The target is a HIT domain-containing protein from the Parcubacteria group of bacteria.

Target sequence: MKNAKMRKDNARTPEQLARMRHLGKSIGCFFCNSNYLKVGASSAIRDGRHWYVKRNDYPYQGSVHHYLIASKKHIAKITNVSAPAWKELLETVRWIERKFKIRGESIFVRSGDMRYTGATLDHLHFHFLVGGLKKKTGTLEDNILVTLGHKSNQRPRS

Starting minibinder, 66 residues: SSEEEKAEEEALRFFEKELKKNGIKNSPKLEEFFLSAFRNAFKKFPDMSAKEIDFYAEVFVMQLQQ

This is the structural model for those sequences.
């Protein structure tokens, strides 16, 4: 092959794609405590038995509060959360509401296979998100936008 | 090494460009965090191309934004 460099630049080979996947995975998990809590990200504001809470250092545009409630264990699916951990999660939400005097929030999580969820990390973390008050003249542009996965061309299954 | 230093310099340029693209303010702590992670990746992939370094910076910044 006389011009492997040009072929490599014009088309992605299986080797190139596999290498880029491995390179992306080498970044490591930002939610495992030694990588995120120690090296310059904001510290946790609550350190529980099963969960810790931190501010999102890069909150969604327009949010007033944006907290991440991350599992202490590196688990990817909500179905792997133990019963004691579920109880602690409720207590953690109550704590956030009380501490910051929050009257309404949106809570969501991307769970499982990231190819479906659009998540960038497979370490389970719940978002606790608070925006502003509804405006009388507000439009859809006043909403905080969150992407939750990818569109499909397929019809919904019955 | 000189190869590592060149790669780090290039990685920092891509990182700063990506931060600006996403409206994220840089800081010495964030830069140190990125470089620490990049050095580990470079040990595993010492022949990273400029395109691969750019990809690494893009994914790193994407993960910052959750």
């Amino acid at each position: 092959m006389k011009n492997a460099k040009m072929r490599k630049d014009n088309a992605r080979t299986p080797e190139q794609l596999a290498r880029m996947r491995h390179l992306g995975k080498s970044i490591g998990c930002f939610f495992c405590n030694s990588n995120y809590l120690k090296v310059g990200a904001s510290s946790a504001i609550r350190d529980g038995r099963h969960w810790y809470v931190k501010r999102n250092d890069y909150p969604y545009q327009g949010s007033v509060h944006h907290y991440l409630i991350a599992s202490k264990k590196h688990i990817a699916k909500i179905t792997n959360v133990s019963a004691p951990a579920w109880k602690e999660l409720l207590e953690t939400v109550r704590w956030i509401e009380r501490k910051f005097k929050i009257r309404g929030e949106s809570i969501f999580v991307r769970s499982g296979d990231m190819r479906y969820t659009g998540a960038t990390l497979d370490h389970l973390h719940f978002h606790f998100l608070v925006g502003g008050l509804k405006k009388k003249t507000g439009t859809l542009e006043d909403n905080i936008l969150v992407t939750l996965g990818h569109k499909s061309n397929q019809r919904p299954r019955s | 090494s000189s190869e590592e230093e060149k790669a780090e310099e290039e990685a920092l340029r891509f990182f700063e460009k990506e931060l600006k693209k996403n409206g994220i303010k840089n800081s010495p702590k964030l830069e140190e965090f990125f470089l620490s992670a990049f050095r580990n990746a470079f040990k595993k992939f010492p022949d990273m191309s400029a395109k691969e370094i750019d990809f690494y910076a893009e994914v790193f910044v994407m993960q910052l934004q959750q």

The target site combines a helical face, where charged R19 adjoins hydrophobic M20, L23 and I27, with aromatic residues including F30, F31 and Y58. Binding is only predicted here: all structures and outcomes come from computation, with none measured.

## Step 1: Positions 59 and 65

What does V59→P/Q65→E do to the starting binder? It comes out behind in the prediction, with no reliable placement on the target. V59 in helix 3 had rested on target I27, while loop residue Q65 only grazed target Y58. Proline may disrupt the helix, though the pairing prevents assigning blame.

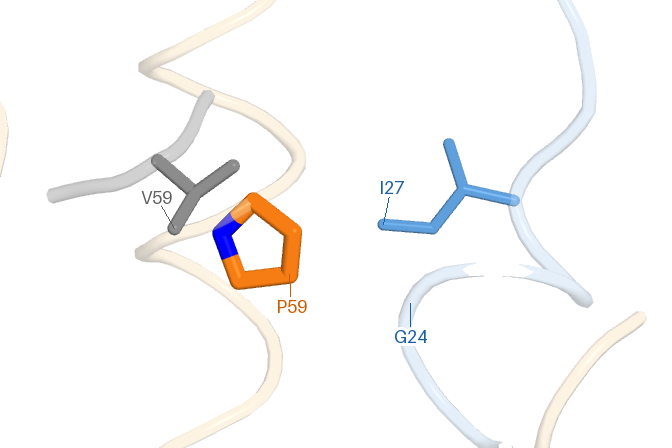
V59→P near target G24 and I27, with the old side chain gray, the new one orange and target residues blue. Here and below, any dashes link polar atoms that lie close in one sampled model; the discussion ignores those that don't recur across predictions.

## Step 2: Positions 33 and 55

How does F33→R/F55→M fare? This pair also comes out behind, and its binding mode is uncertain. F33 in helix 2 had nestled among target F30, N35, Y36 and V39, and F55 in helix 3 met target M20. Putting a charge into that largely hydrophobic patch could be costly, as could losing either ring.

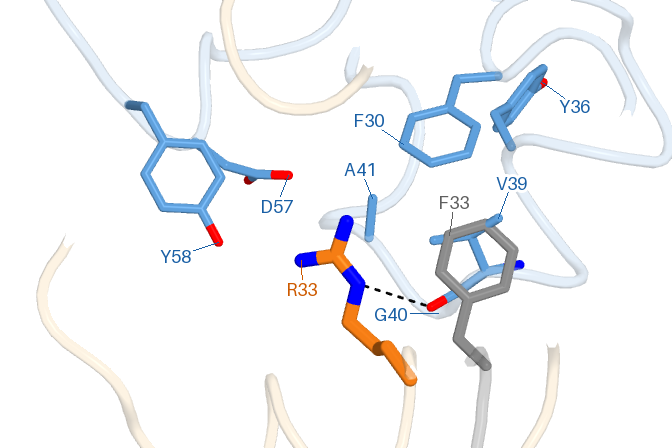
F33→R among target residues including F30, Y36, V39 and Y58.

## Step 3: Positions 47 and 63

What about D47→N/Q63→M? The prediction is about level, so the start remains the running best. In the binder's loop, neutral N47 gives up the salt bridge to target R19. In helix 3, M63 keeps target F30 and L121 and adds I27. The effects may cancel, or both may be small.

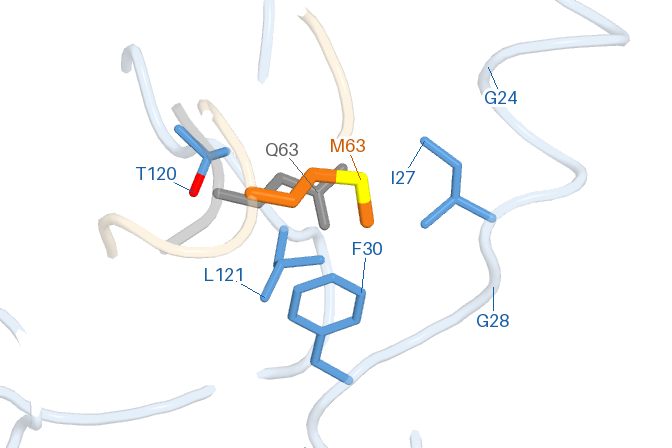
Q63→M beside target I27, F30 and L121.

## Step 4: Position 48

Where does M48→P leave the design? It comes out behind, and the model cannot place it confidently. This loop methionine had lain against target L23. Proline has less reach and restricts the backbone, so lost packing or an altered loop could be responsible.

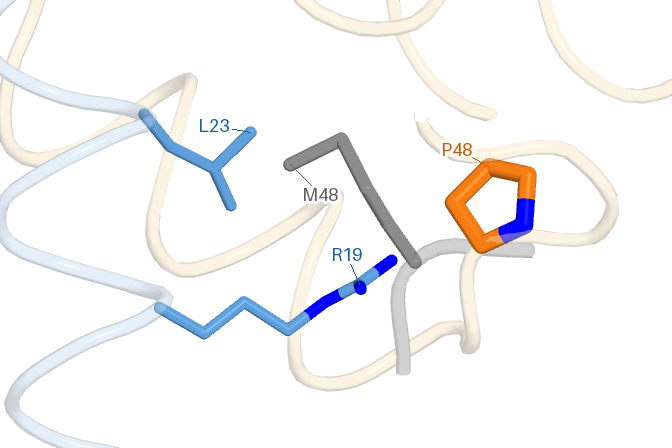
M48→P near target R19 and L23.

## Step 5: Positions 24 and 59

Does I24→M/V59→F shift the prediction? It comes out roughly even and is not kept. Loop residue 24 still meets target Y58, and the larger F59 touches target G24 as well as I27. Binder K25 gains a backbone hydrogen bond to target Y58 and binder L30 reaches target V39, but binder L64 leaves Y58. Extra contacts need not improve predicted binding.

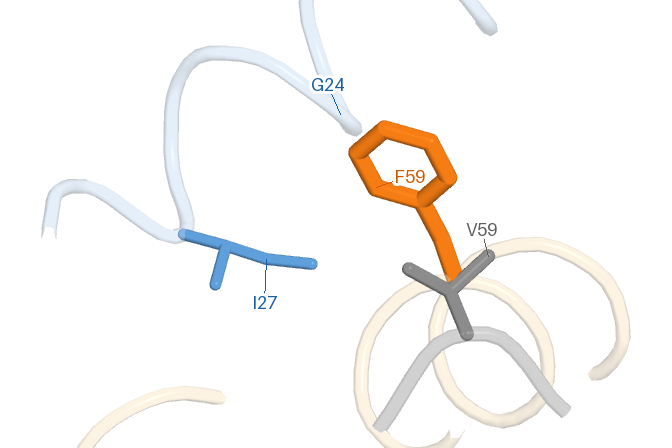
V59→F beside target G24 and I27.

## Step 6: Positions 51 and 60

What follows from K51→E/F60→L, both in helix 3? The variant falls behind in the prediction and lacks a dependable pose. K51 had been close to the likewise positive target R12, so reversing its charge looks sensible. F60, however, had spanned target I27 and F30, and losing its ring may outweigh any electrostatic benefit. Neither mutation is tested alone.

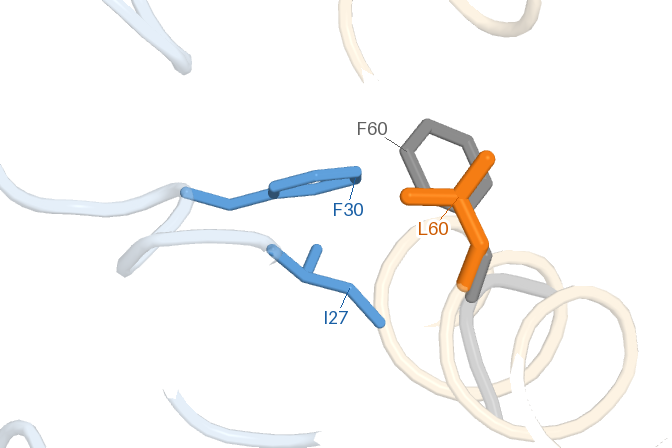
F60→L next to target I27 and F30.

## Step 7: Position 65

How much does Q65→N matter? The design comes out level, leaving the running best unchanged. The shorter amide trades a glancing contact with target Y58 for one with target T120, suggesting that this loop position contributes little.

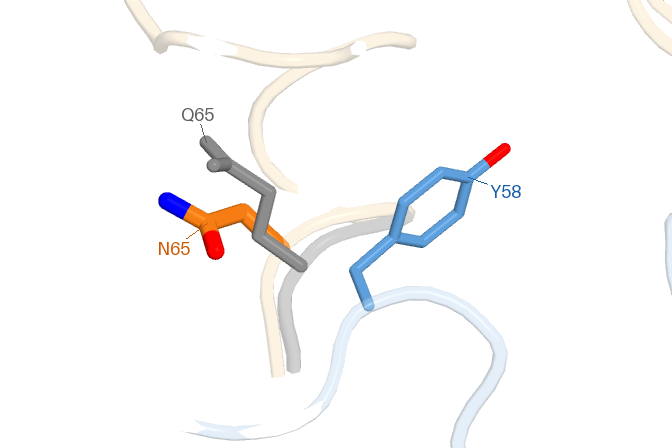
Q65→N near target Y58.

## Step 8: Position 63

What does the aromatic swap Q63→Y bring? The prediction is essentially a tie, and glutamine stays. Tyrosine adds target I27 and T120 to the existing F30 and L121 contacts, while binder Q66 loses touch with target L68. As with methionine here, broader packing brings no evident advantage.

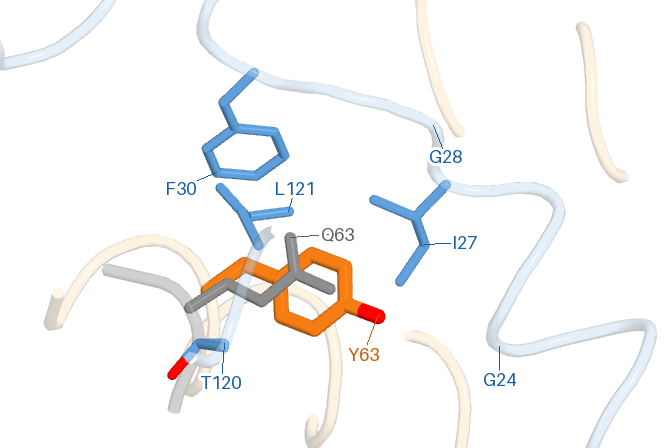
Q63→Y among target I27, F30, T120 and L121.

## Step 9: Position 24

How does I24→L compare? It comes out ahead in the prediction and becomes the running best. Leucine lies against target Y58 as isoleucine did, and the backbone of binder K25 gains a hydrogen bond to that tyrosine. Moving the side chain's branch may let the loop settle better. The same bond appeared in step 5 without a gain, so it may be only part of the reason.

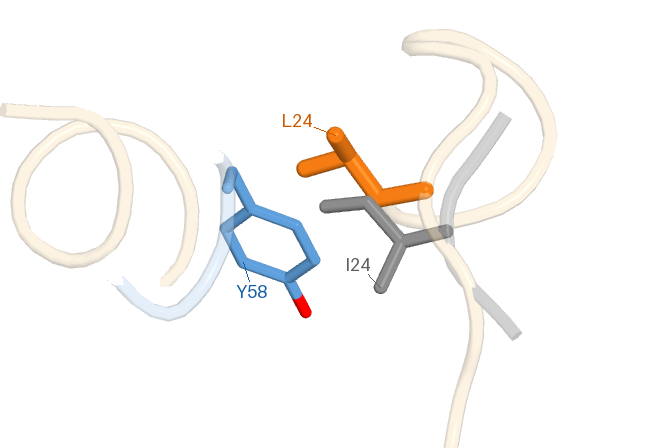
I24→L against target Y58.

## Step 10: Positions 52 and 60

With L24 in place, what does E52→Q/F60→L do? It comes out far behind, with no convincing bound arrangement. E52 in helix 3 had formed a salt bridge with target R19, which neutral glutamine cannot reproduce, and F60 had covered target I27 and F30. Two setbacks now share F60→L, casting suspicion on it without isolating it.

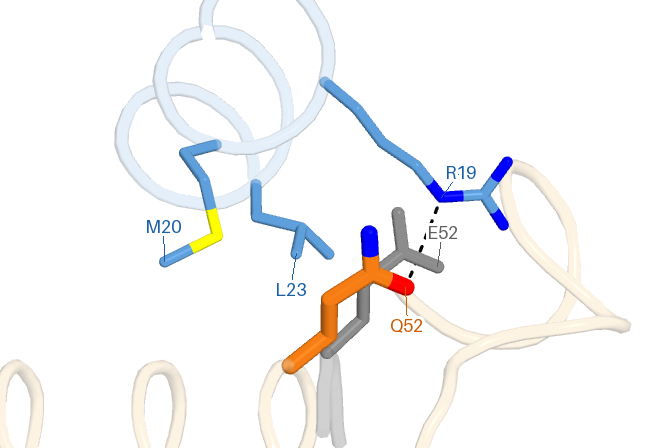
E52→Q near target R19, M20 and L23.

## Step 11: Position 66

What happens with Q66→L at the binder's C terminus? The prediction puts it ahead, and it is carried forward. Leucine forfeits glutamine's hydrogen bond to target Y36, but retains contact with target F31 and L68, keeps a backbone bond to N56 and adds L121. Binder L30 also meets target Y58. A nonpolar side chain seems better suited to these hydrophobic neighbors.

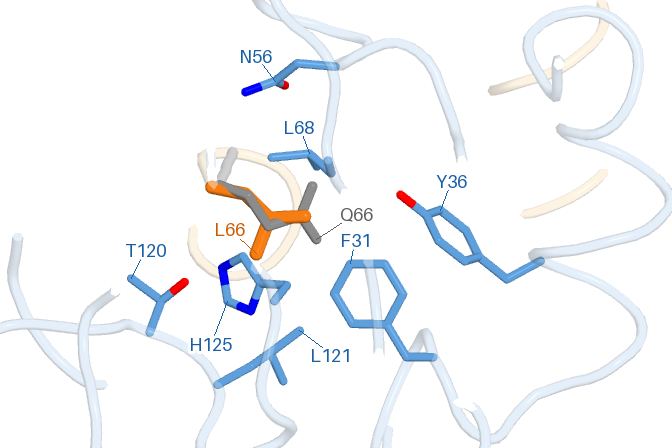
Q66→L among target F31, Y36, N56, L68 and L121.

## Step 12: Positions 24 and 47

Where does L24→M/D47→E land? The pair comes out ahead, and both mutations join the running best. M24 stays on target Y58. E47 only brushes target R19, losing aspartate's salt bridge, while the backbone of binder P46 gains a hydrogen bond to that arginine. Binder L30 leaves target Y58, and binder L66 loses its bond to target N56. These mixed changes do not clearly explain the gain.

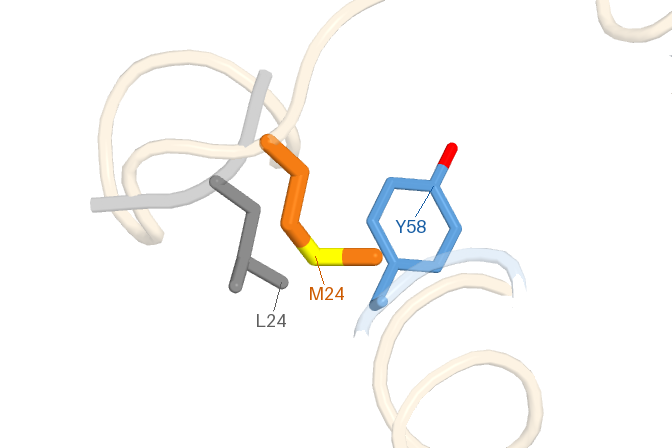
L24→M beside target Y58.

## Step 13: Position 25

What is the effect of the loop mutation K25→Y? It comes out far behind in the prediction, without a trustworthy pose. K25 had bonded to target Y58 through its backbone, which tyrosine could also do, so the contact alone does not explain the drop. The bulky ring may disturb the loop's shape.

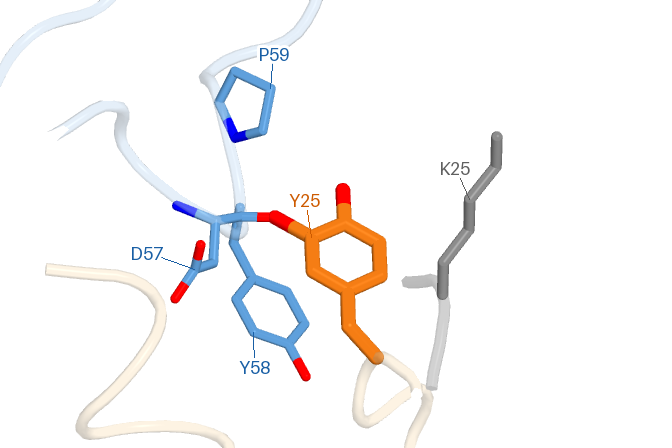
K25→Y near target D57, Y58 and P59.

## Step 14: Positions 37 and 56

How does the design respond to A37→I/Y56→F? It moves ahead in the prediction, and both are kept. A37 in helix 2 had no consistent target contact, whereas isoleucine reaches target I27. F56 in helix 3 sheds a hydroxyl while staying on target L23 and I27. Either or both may improve the match to this hydrophobic face.

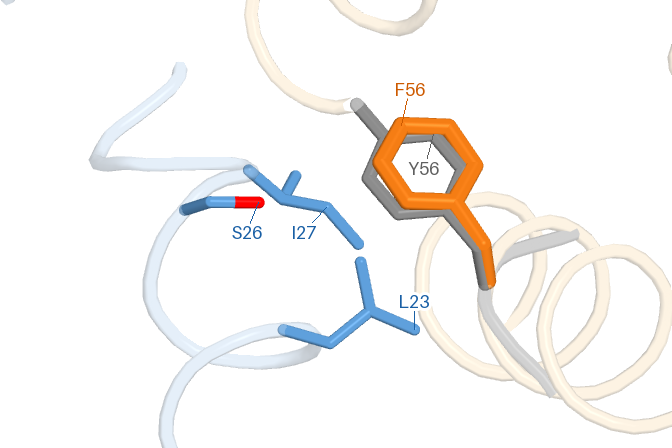
Y56→F beside target L23, S26 and I27.

## Step 15: Position 24

What if M24→L restores leucine? It comes out about even, so methionine stays. Both side chains contact target Y58. Binder K29 now meets target G40, and the backbone bond of binder L66 switches from target Y60 to N56. The tie hints that D47→E mattered in step 12, although the surrounding design has since changed.

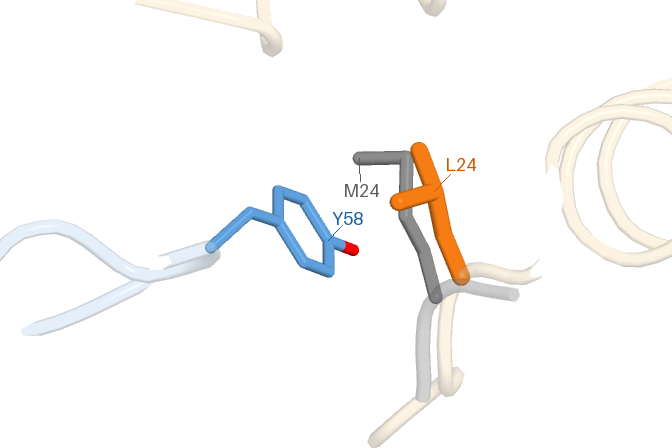
M24→L against target Y58.

## Step 16: Position 25

How does K25→Y fare now that the binder carries I37 and F56? Again it comes out far behind and cannot be placed with confidence. K25 and its backbone bond to target Y58 are retained. The repeat suggests a problem in this loop that changes elsewhere do not offset.

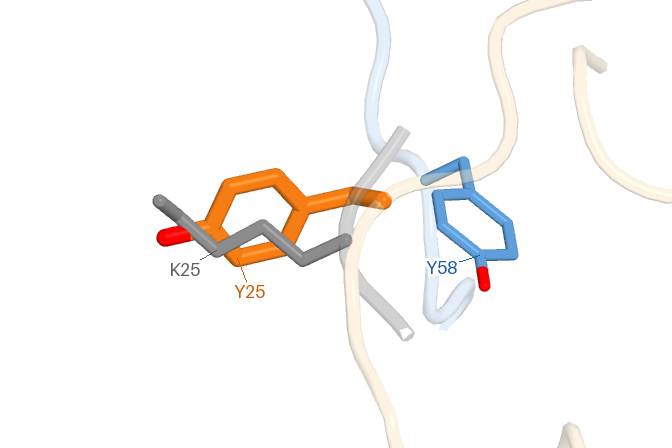
K25→Y near target Y58, with the variant laid onto the earlier design's pose.

## What the predictions favor

The overall best is the design from step 14, which comes out far ahead of the start in the prediction. Its net mutations are I24→M/A37→I/D47→E/Y56→F/Q66→L.

Final sequence: SSEEEKAEEEALRFFEKELKKNGMKNSPKLEEFFLSIFRNAFKKFPEMSAKEIDFFAEVFVMQLQL

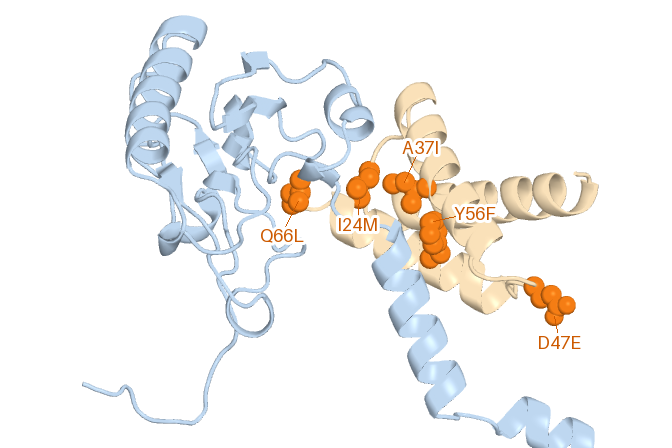
The whole final complex, with the target pale blue, the binder pale orange and side chains that differ from the start as orange spheres.

The predictions favor broad hydrophobic coverage. In the confidently modelled final interface, binder I37, F45, M48, F55, F56 and V59 cover the target's M20, L23 and I27 face, while binder F33, F60 and L64 gather around target F30. At binder position 66, leucine is preferred to glutamine against target F31, L68 and L121. At position 24, leucine or methionine suits target Y58.

Polar contacts flank this surface. Target R19 takes a salt bridge from the binder's acidic E52 and a hydrogen bond from its P46 backbone, while a salt bridge from position 47 appears dispensable. Target Y58 bonds to the backbone of binder K25.

The predictions argue against tyrosine at binder position 25 and proline at 48. Evidence from paired mutations also cautions against proline at 59, arginine at 33, leucine at 60 and neutralizing E52. Larger side chains at 59 or 63 add contacts without a predicted benefit in the variants tried.